Engineer: The target is a DUF732 domain-containing protein from Mycobacterium.

Target sequence: MVATPTPPAHADEDSYIATLDVMGVPYRNRSAAIQFGNVLCRELESGTPFGALVDLTTSDGYYSAYQAKALIGAAVGGLCPQEQASVPTE

Starting binder: NSLKERLAIEVQQGLNRILLKYLGANIFNPEGATEEQKEIVRKAEEMAERAVKIIEEGTEEEALRAKEEAMRKFEEYDKALSEAIRRAQ

Structure prediction before any mutation:
């Protein structure tokens, strides 16, 4: 291994942020978005169902259900890919 | 999972709900959270830490009581945080 290793099994914060940018999910800054995504991942890992997590994410009215689903999907894809089965395909 | 593991997970879920509300409320505020909001979150974090320690170190009965107390406090902190967020709008 000659170059800096890429940790494909670890969280990929750049991939998560890029996904949020593509999907148009607003956030104040990179650190805040990553902290939010990590809490979403912890909730899924603890067994919280996807629908319940969408409800939690929208409860204060700052995100729509669509944005919440996009945020959770981005977090799974970039921060906790082991939770992919927790996110509905449709 | 053992009883104690499940109780610790429930406490962390309670804290996570408070964290999601806190972080979400501040997503569009360029100056960040108010001091009132930060204090509520700090209290919630301290409660979660204390509860998990009791759960890990105590008897099953002590662990159950610690979880119940933490969840009750999280309800109080959640309501306080909602009000603090509303006042900042």
């Amino acid at each position: 291994m000659v170059a800096t290793p890429t940790p494909p099994a670890h969280a990929d914060e750049d991939s998560y942020i890029a996904t949020l940018d593509v999907m148009g999910v607003p956030y104040r800054n990179r650190s805040a978005a990553i902290q939010f995504g990590n809490v979403l991942c912890r909730e899924l890992e603890s067994g919280t169902p996807f629908g319940a997590l969408v409800d939690l994410t929208t409860s204060d009215g700052y995100y729509s259900a669509y944005q919440a689903k996009a945020l959770i999907g981005a977090a799974v894809g970039g921060l906790c890919p082991q939770e992919q089965a927790s996110v509905p395909t449709e | 999972n053992s009883l104690k593991e499940r109780l610790a997970i429930e406490v962390q879920q309670g804290l996570n709900r408070i964290l999601l509300k806190y972080l979400g409320a501040n997503i569009f505020n360029p100056e960040g959270a108010t001091e009132e909001q930060k204090e509520i979150v700090r209290k919630a974090e301290e409660m979660a830490e204390r509860a998990v320690k009791i759960i890990e170190e105590g008897t099953e009965e002590e662990a159950l009581r610690a979880k119940e107390e933490a969840m009750r406090k999280f309800e109080e902190y959640d309501k306080a945080l909602s009000e603090a967020i509303r006042r900042a709008q």

Analyst: Every structure and outcome here is computed, and none comes from measurement.

Engineer: With R17F and I27V together, does the binder become less sticky toward the target?

Analyst: Yes, it is predicted to be far less sticky. In the incumbent, our starting design, R17 on the first helix packs against target L56. Binder I27 touches target Y27 and Y63 and shares a backbone hydrogen bond with target R28. The variant has no reliable pose, and I cannot divide the blame between the substitutions.

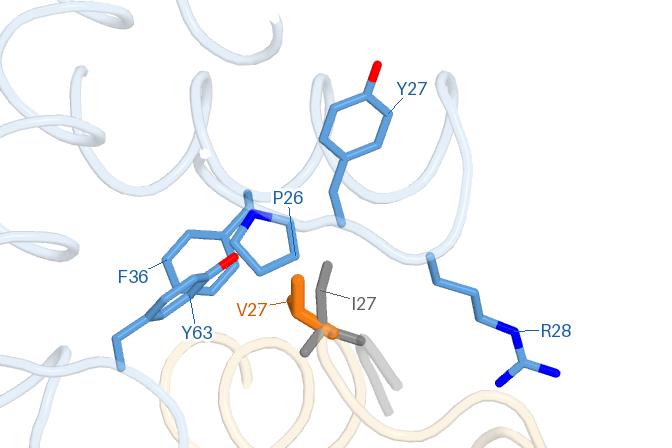
Binder I27V near target P26, Y27, R28, F36 and Y63, with the old side chain gray, the new one orange and target residues blue. Only one of the repeated predictions is pictured each time, with dashes for its possible hydrogen bonds; the description keeps to bonds found in a majority of the models.

Engineer: How does L20A stack up against the incumbent?

Analyst: Far behind on predicted binding. Binder L20, also on the first helix, rests on a hydrophobic patch formed by target F36, V39 and L40. Alanine is probably too short to cover it, and no convincing complex emerges.

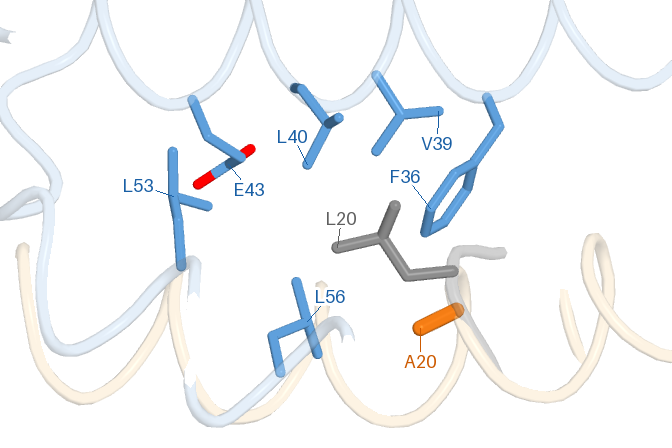
Binder L20A with target F36, V39, L40, E43, L53 and L56.

Engineer: How does N16R compare in affinity?

Analyst: Its predicted affinity falls far short. Binder N16 lies against target V39 and E43 and hydrogen-bonds to E43. Arginine might seem a natural partner for that glutamate, but the binder's placement becomes uncertain. The site may need a compact polar group.

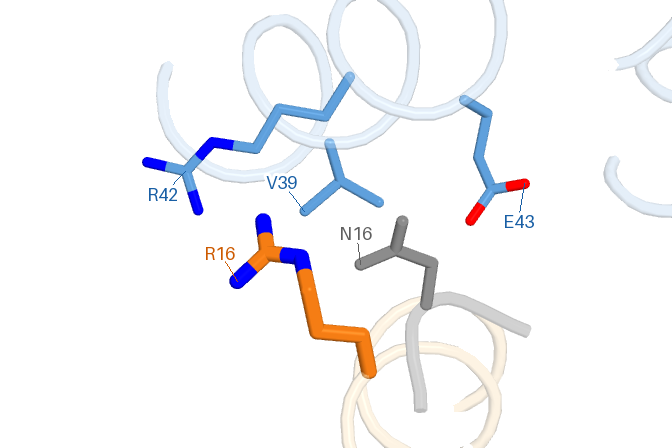
Binder N16R with target V39, R42 and E43.

Engineer: Do R17E and G32V make the binder less sticky?

Analyst: Yes, much less, by prediction. R17E reverses the charge beside target L56, while G32V adds bulk to a binder loop that only grazes target R28. Either could be responsible, and there is no dependable pose to examine.

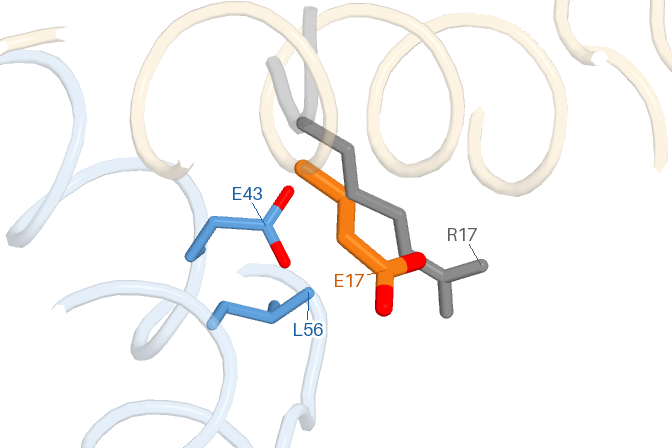
Binder R17E, laid onto the incumbent's pose, with target E43 and L56.

Engineer: Where does L19Q stand?

Analyst: Roughly level in predicted binding, so it is not kept. Glutamine preserves the leucine's packing on target V39 and adds a hydrogen bond to target R42, while binder I27 picks up target F36. This helix position seems to tolerate a polar side chain without profiting from it.

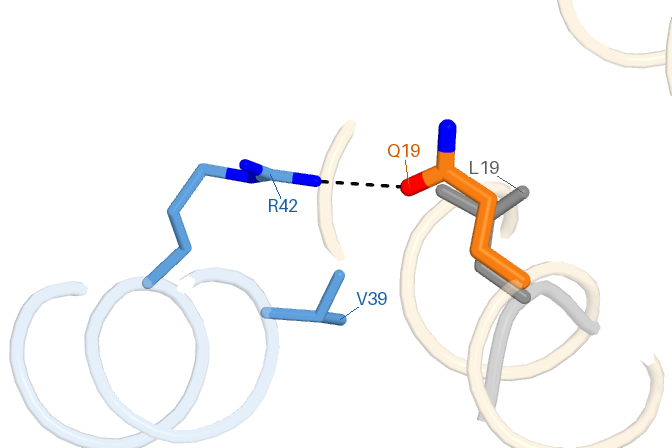
Binder L19Q with target V39 and R42.

Engineer: How does the affinity compare with Q13V and A25I?

Analyst: It is expected to be far lower. Binder Q13 hydrogen-bonds to target S46 and T48, which a valine side chain cannot do. Binder A25 sits against target Y62, where isoleucine might crowd. Both explanations are plausible, but the substitutions come together and the pose is unresolved.

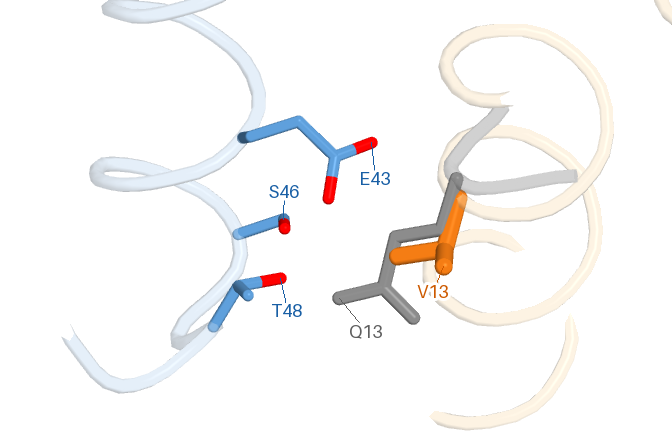
Binder Q13V with target E43, S46 and T48.

Engineer: Is L20D less sticky?

Analyst: Yes, far less in the prediction, with no trustworthy pose. Aspartate puts a charge where leucine covers target F36, V39 and L40. Like alanine, it probably fails to supply the nonpolar surface that patch needs.

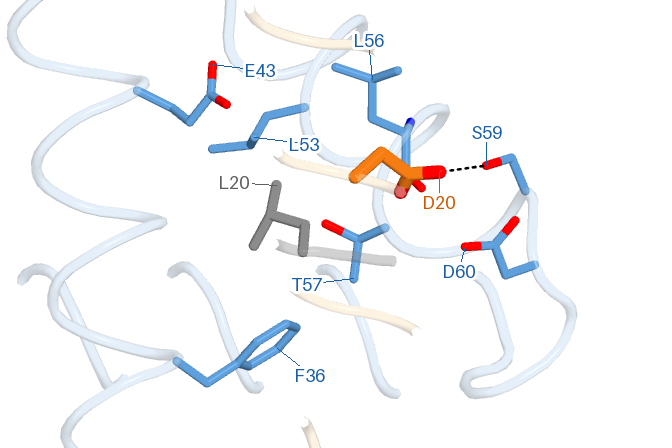
Binder L20D with target F36, E43, L53, L56, T57, S59 and D60.

Engineer: How does L23M stack up?

Analyst: Behind on modelled binding. Binder L23 leans on Q35 and F36 in a target helix. Methionine is also hydrophobic, yet the complex becomes uncertain, so leucine's branched, less flexible shape may matter.

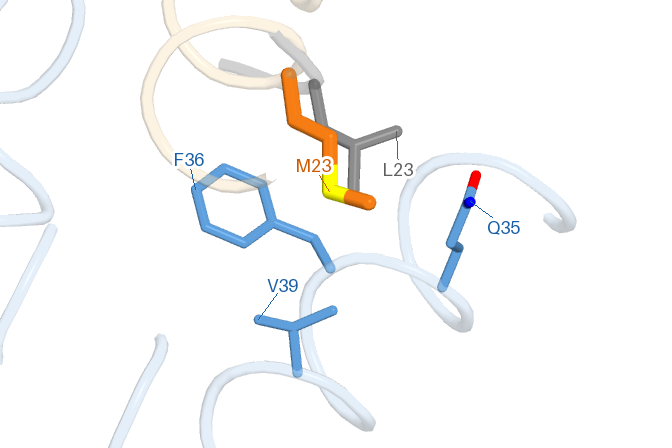
Binder L23M with target Q35, F36 and V39.

Engineer: What about the affinity with R17I and L20Y?

Analyst: It falls far short in the prediction. Isoleucine replaces the arginine on target L56, and tyrosine brings a large ring and a hydroxyl to the hydrophobic patch. No firm pose results. A poor fit at binder position 20 would agree with the earlier variants, but R17I could contribute too.

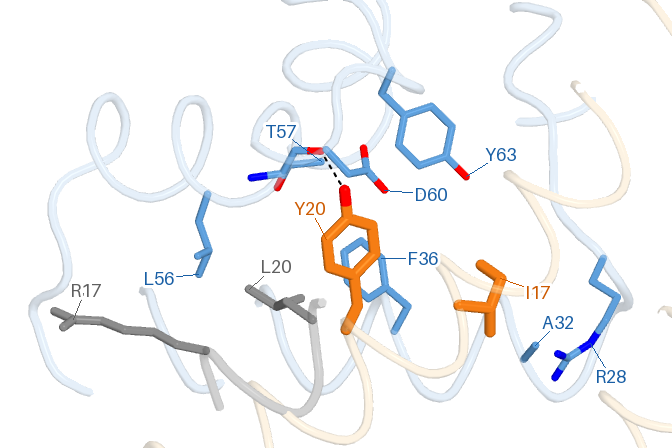
Binder L20Y and R17I with target R28, A32, F36, L56, T57, D60 and Y63.

Engineer: Does G24S cost any stickiness?

Analyst: No, it is predicted to be about equally sticky, and the incumbent stays. Binder G24, within the first helix, only brushes target F36 and Y62. Serine makes contact with Y62, so a side chain fits here, although this small polar one apparently adds little.

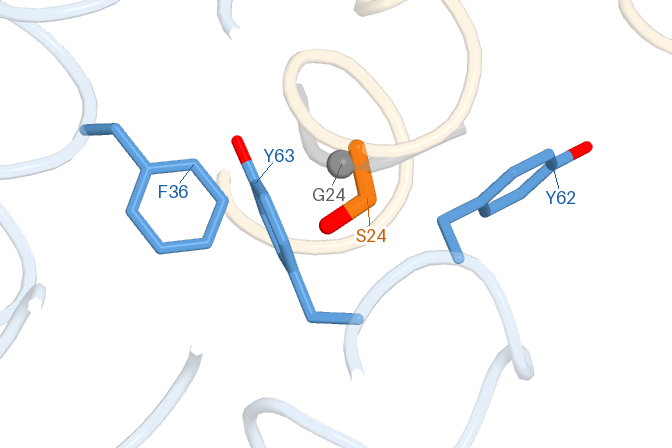
Binder G24S with target F36, Y62 and Y63.

Engineer: Where does R17L alone stand?

Analyst: Behind in predicted binding. Leucine looks like a reasonable match for target L56, but the pose is no longer dependable. Arginine apparently offers more than a nonpolar stem, perhaps its reach or its charge.

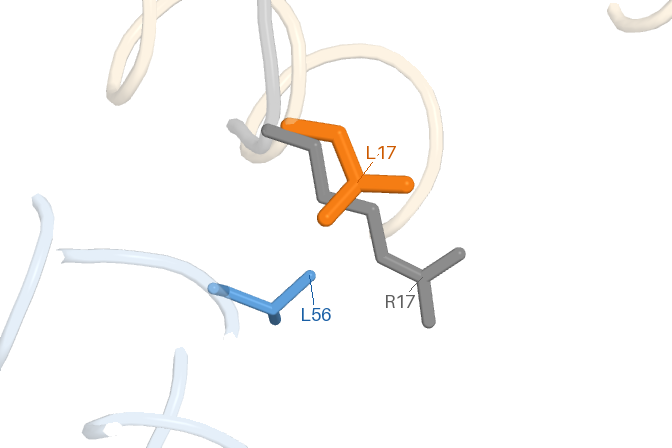
Binder R17L with target L56.

Engineer: And how does R17Y compare?

Analyst: Its computed affinity also falls short, again without a settled pose. A large aromatic side chain does not replace arginine either. Every replacement tried removes the positive charge, which may matter on this acidic target, though the packing on L56 does not establish that.

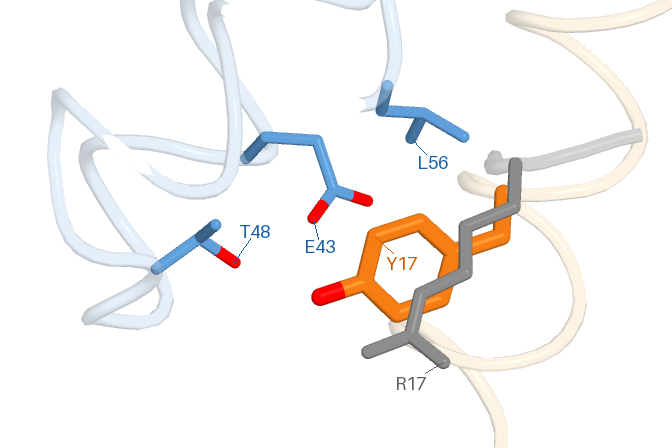
Binder R17Y with target E43, T48 and L56.

Engineer: Does K21I make the binder less sticky?

Analyst: Yes, that is the prediction. Binder K21 lies against target D60, a favorable pairing of charges. Isoleucine removes that attraction and puts a branched residue in the helix. Either might hurt, and the pose is too uncertain to tell.

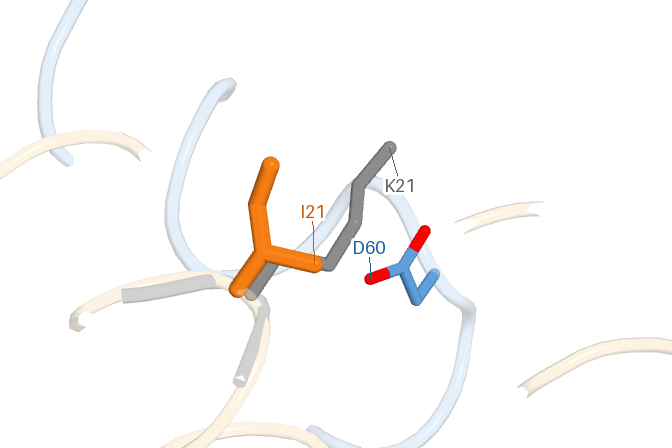
Binder K21I with target D60.

Engineer: How does N26D stack up?

Analyst: Ahead on predicted binding, and it becomes the incumbent. Binder N26 hardly reaches target R28, whereas aspartate packs on target A32. Binder L23 and I27 also gain contact with A32, and I27 adds a backbone hydrogen bond to target N29. The benefit may come from this end of the helix seating more closely.

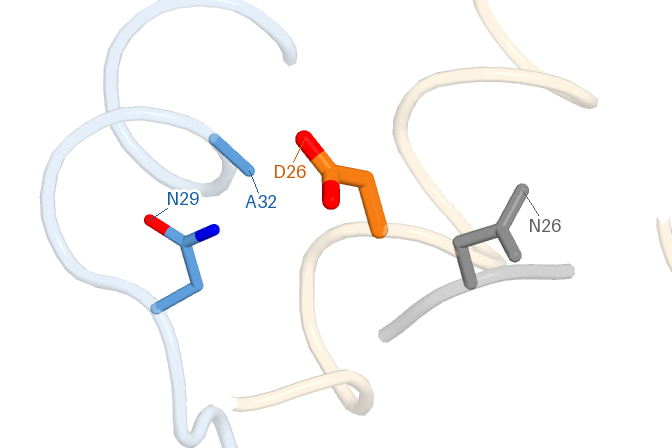
Binder N26D with target N29 and A32.

Engineer: How does E10Q with D26N compare in affinity?

Analyst: It is predicted to outperform the incumbent by a wide margin, and it takes over. Binder position 26 trades packing on target A32 for a backbone hydrogen bond with target N29. Binder F28 gains target Y27, and the binder's own N29 gains a backbone hydrogen bond with target N29. Binder Q13 loses its packing on target E43, and binder L23 leaves A32.

D26N restores the original residue, so this variant differs from the start only by E10Q, which points to that substitution. Yet neither glutamate nor glutamine at position 10 steadily touches the target, so direct contact does not explain the gain. Reduced repulsion from the acidic target is one possibility.

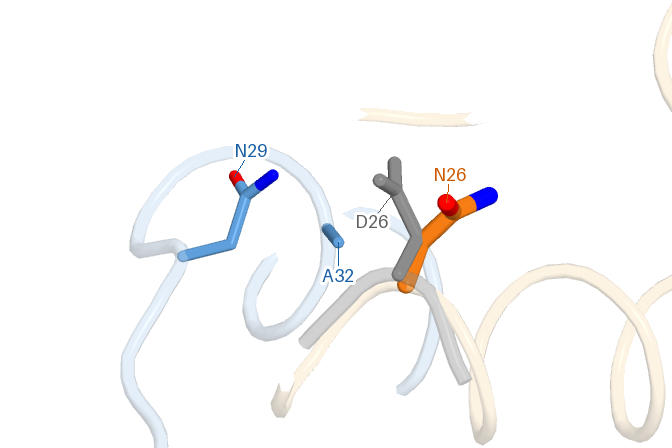
Binder D26N with target N29 and A32.

Engineer: With G24L, is the binder less sticky?

Analyst: No, it is predicted to be stickier, and this is the new incumbent. Where glycine scarcely meets the target, leucine packs against F36, T57, Y62 and Y63. It probably fills a largely aromatic hollow that serine is too small to occupy, and it also suits a helix better than glycine. The gain comes despite binder K21, A25 and F28 losing contact with target D60, Y62 and Y27, respectively.

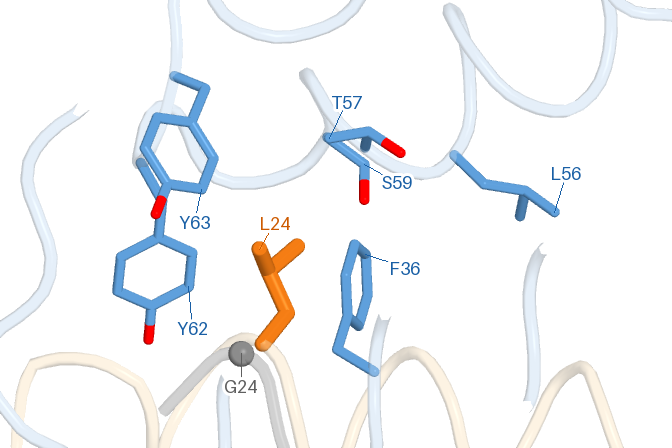
Binder G24L with target F36, L56, T57, S59, Y62 and Y63.

Engineer: Where does L24Q stand?

Analyst: Far behind in predicted binding, so leucine stays. Glutamine still touches target F36, Y62 and Y63 and hydrogen-bonds to the backbone of target T57, while binder K21 returns to target D60. Those contacts apparently cannot repay the cost of burying a polar amide among aromatic rings.

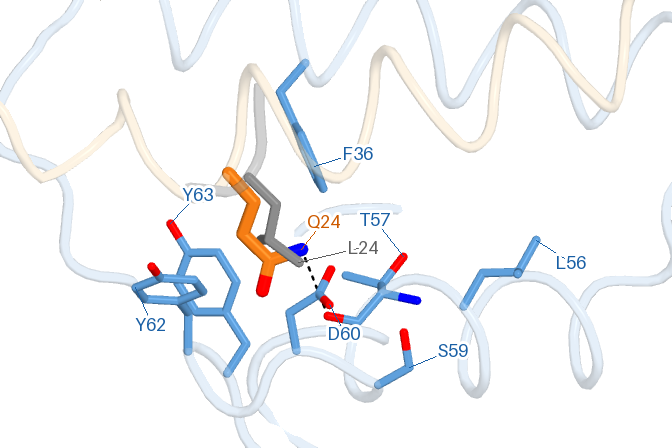
Binder L24Q with target F36, L56, T57, S59, D60, Y62 and Y63.

Engineer: Which design is best overall?

Analyst: The one carrying E10Q and G24L. It has a confidently modelled interface and is predicted to bind far better than the start.

Final binder: NSLKERLAIQVQQGLNRILLKYLLANIFNPEGATEEQKEIVRKAEEMAERAVKIIEEGTEEEALRAKEEAMRKFEEYDKALSEAIRRAQ

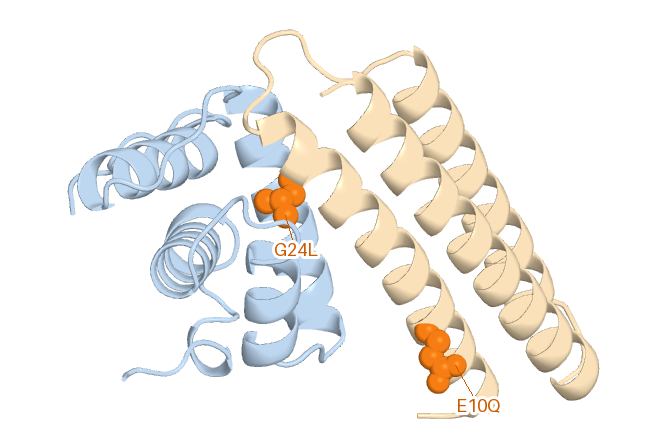
The final complex, with the target pale blue, the binder pale orange and side chains that differ from the start as orange spheres.

Engineer: What does this target want from a binder?

Analyst: The predictions favor a helix with a leucine-rich face around target F36. Binder L20 covers target F36, V39 and L40, L23 meets Q35 and F36, and L24 fills the space by Y62 and Y63. Beyond them, binder I27 and F28 extend the packing on the target's tyrosines, with I27 also making backbone hydrogen bonds to target R28 and N29. These two are not tested individually.

Around that core, they favor compact N16 at target E43, arginine at binder position 17 and neutral glutamine at position 10. Binder Q13 hydrogen-bonds to target S46 and T48, though its contribution is not isolated, and position 19 accepts leucine or glutamine.

They argue against shrinking or charging binder L20, methionine at 23, glutamine at 24, arginine at 16, and hydrophobic replacements for R17 or K21. An added hydrogen bond, as at positions 19 and 24, is no guarantee of better predicted binding.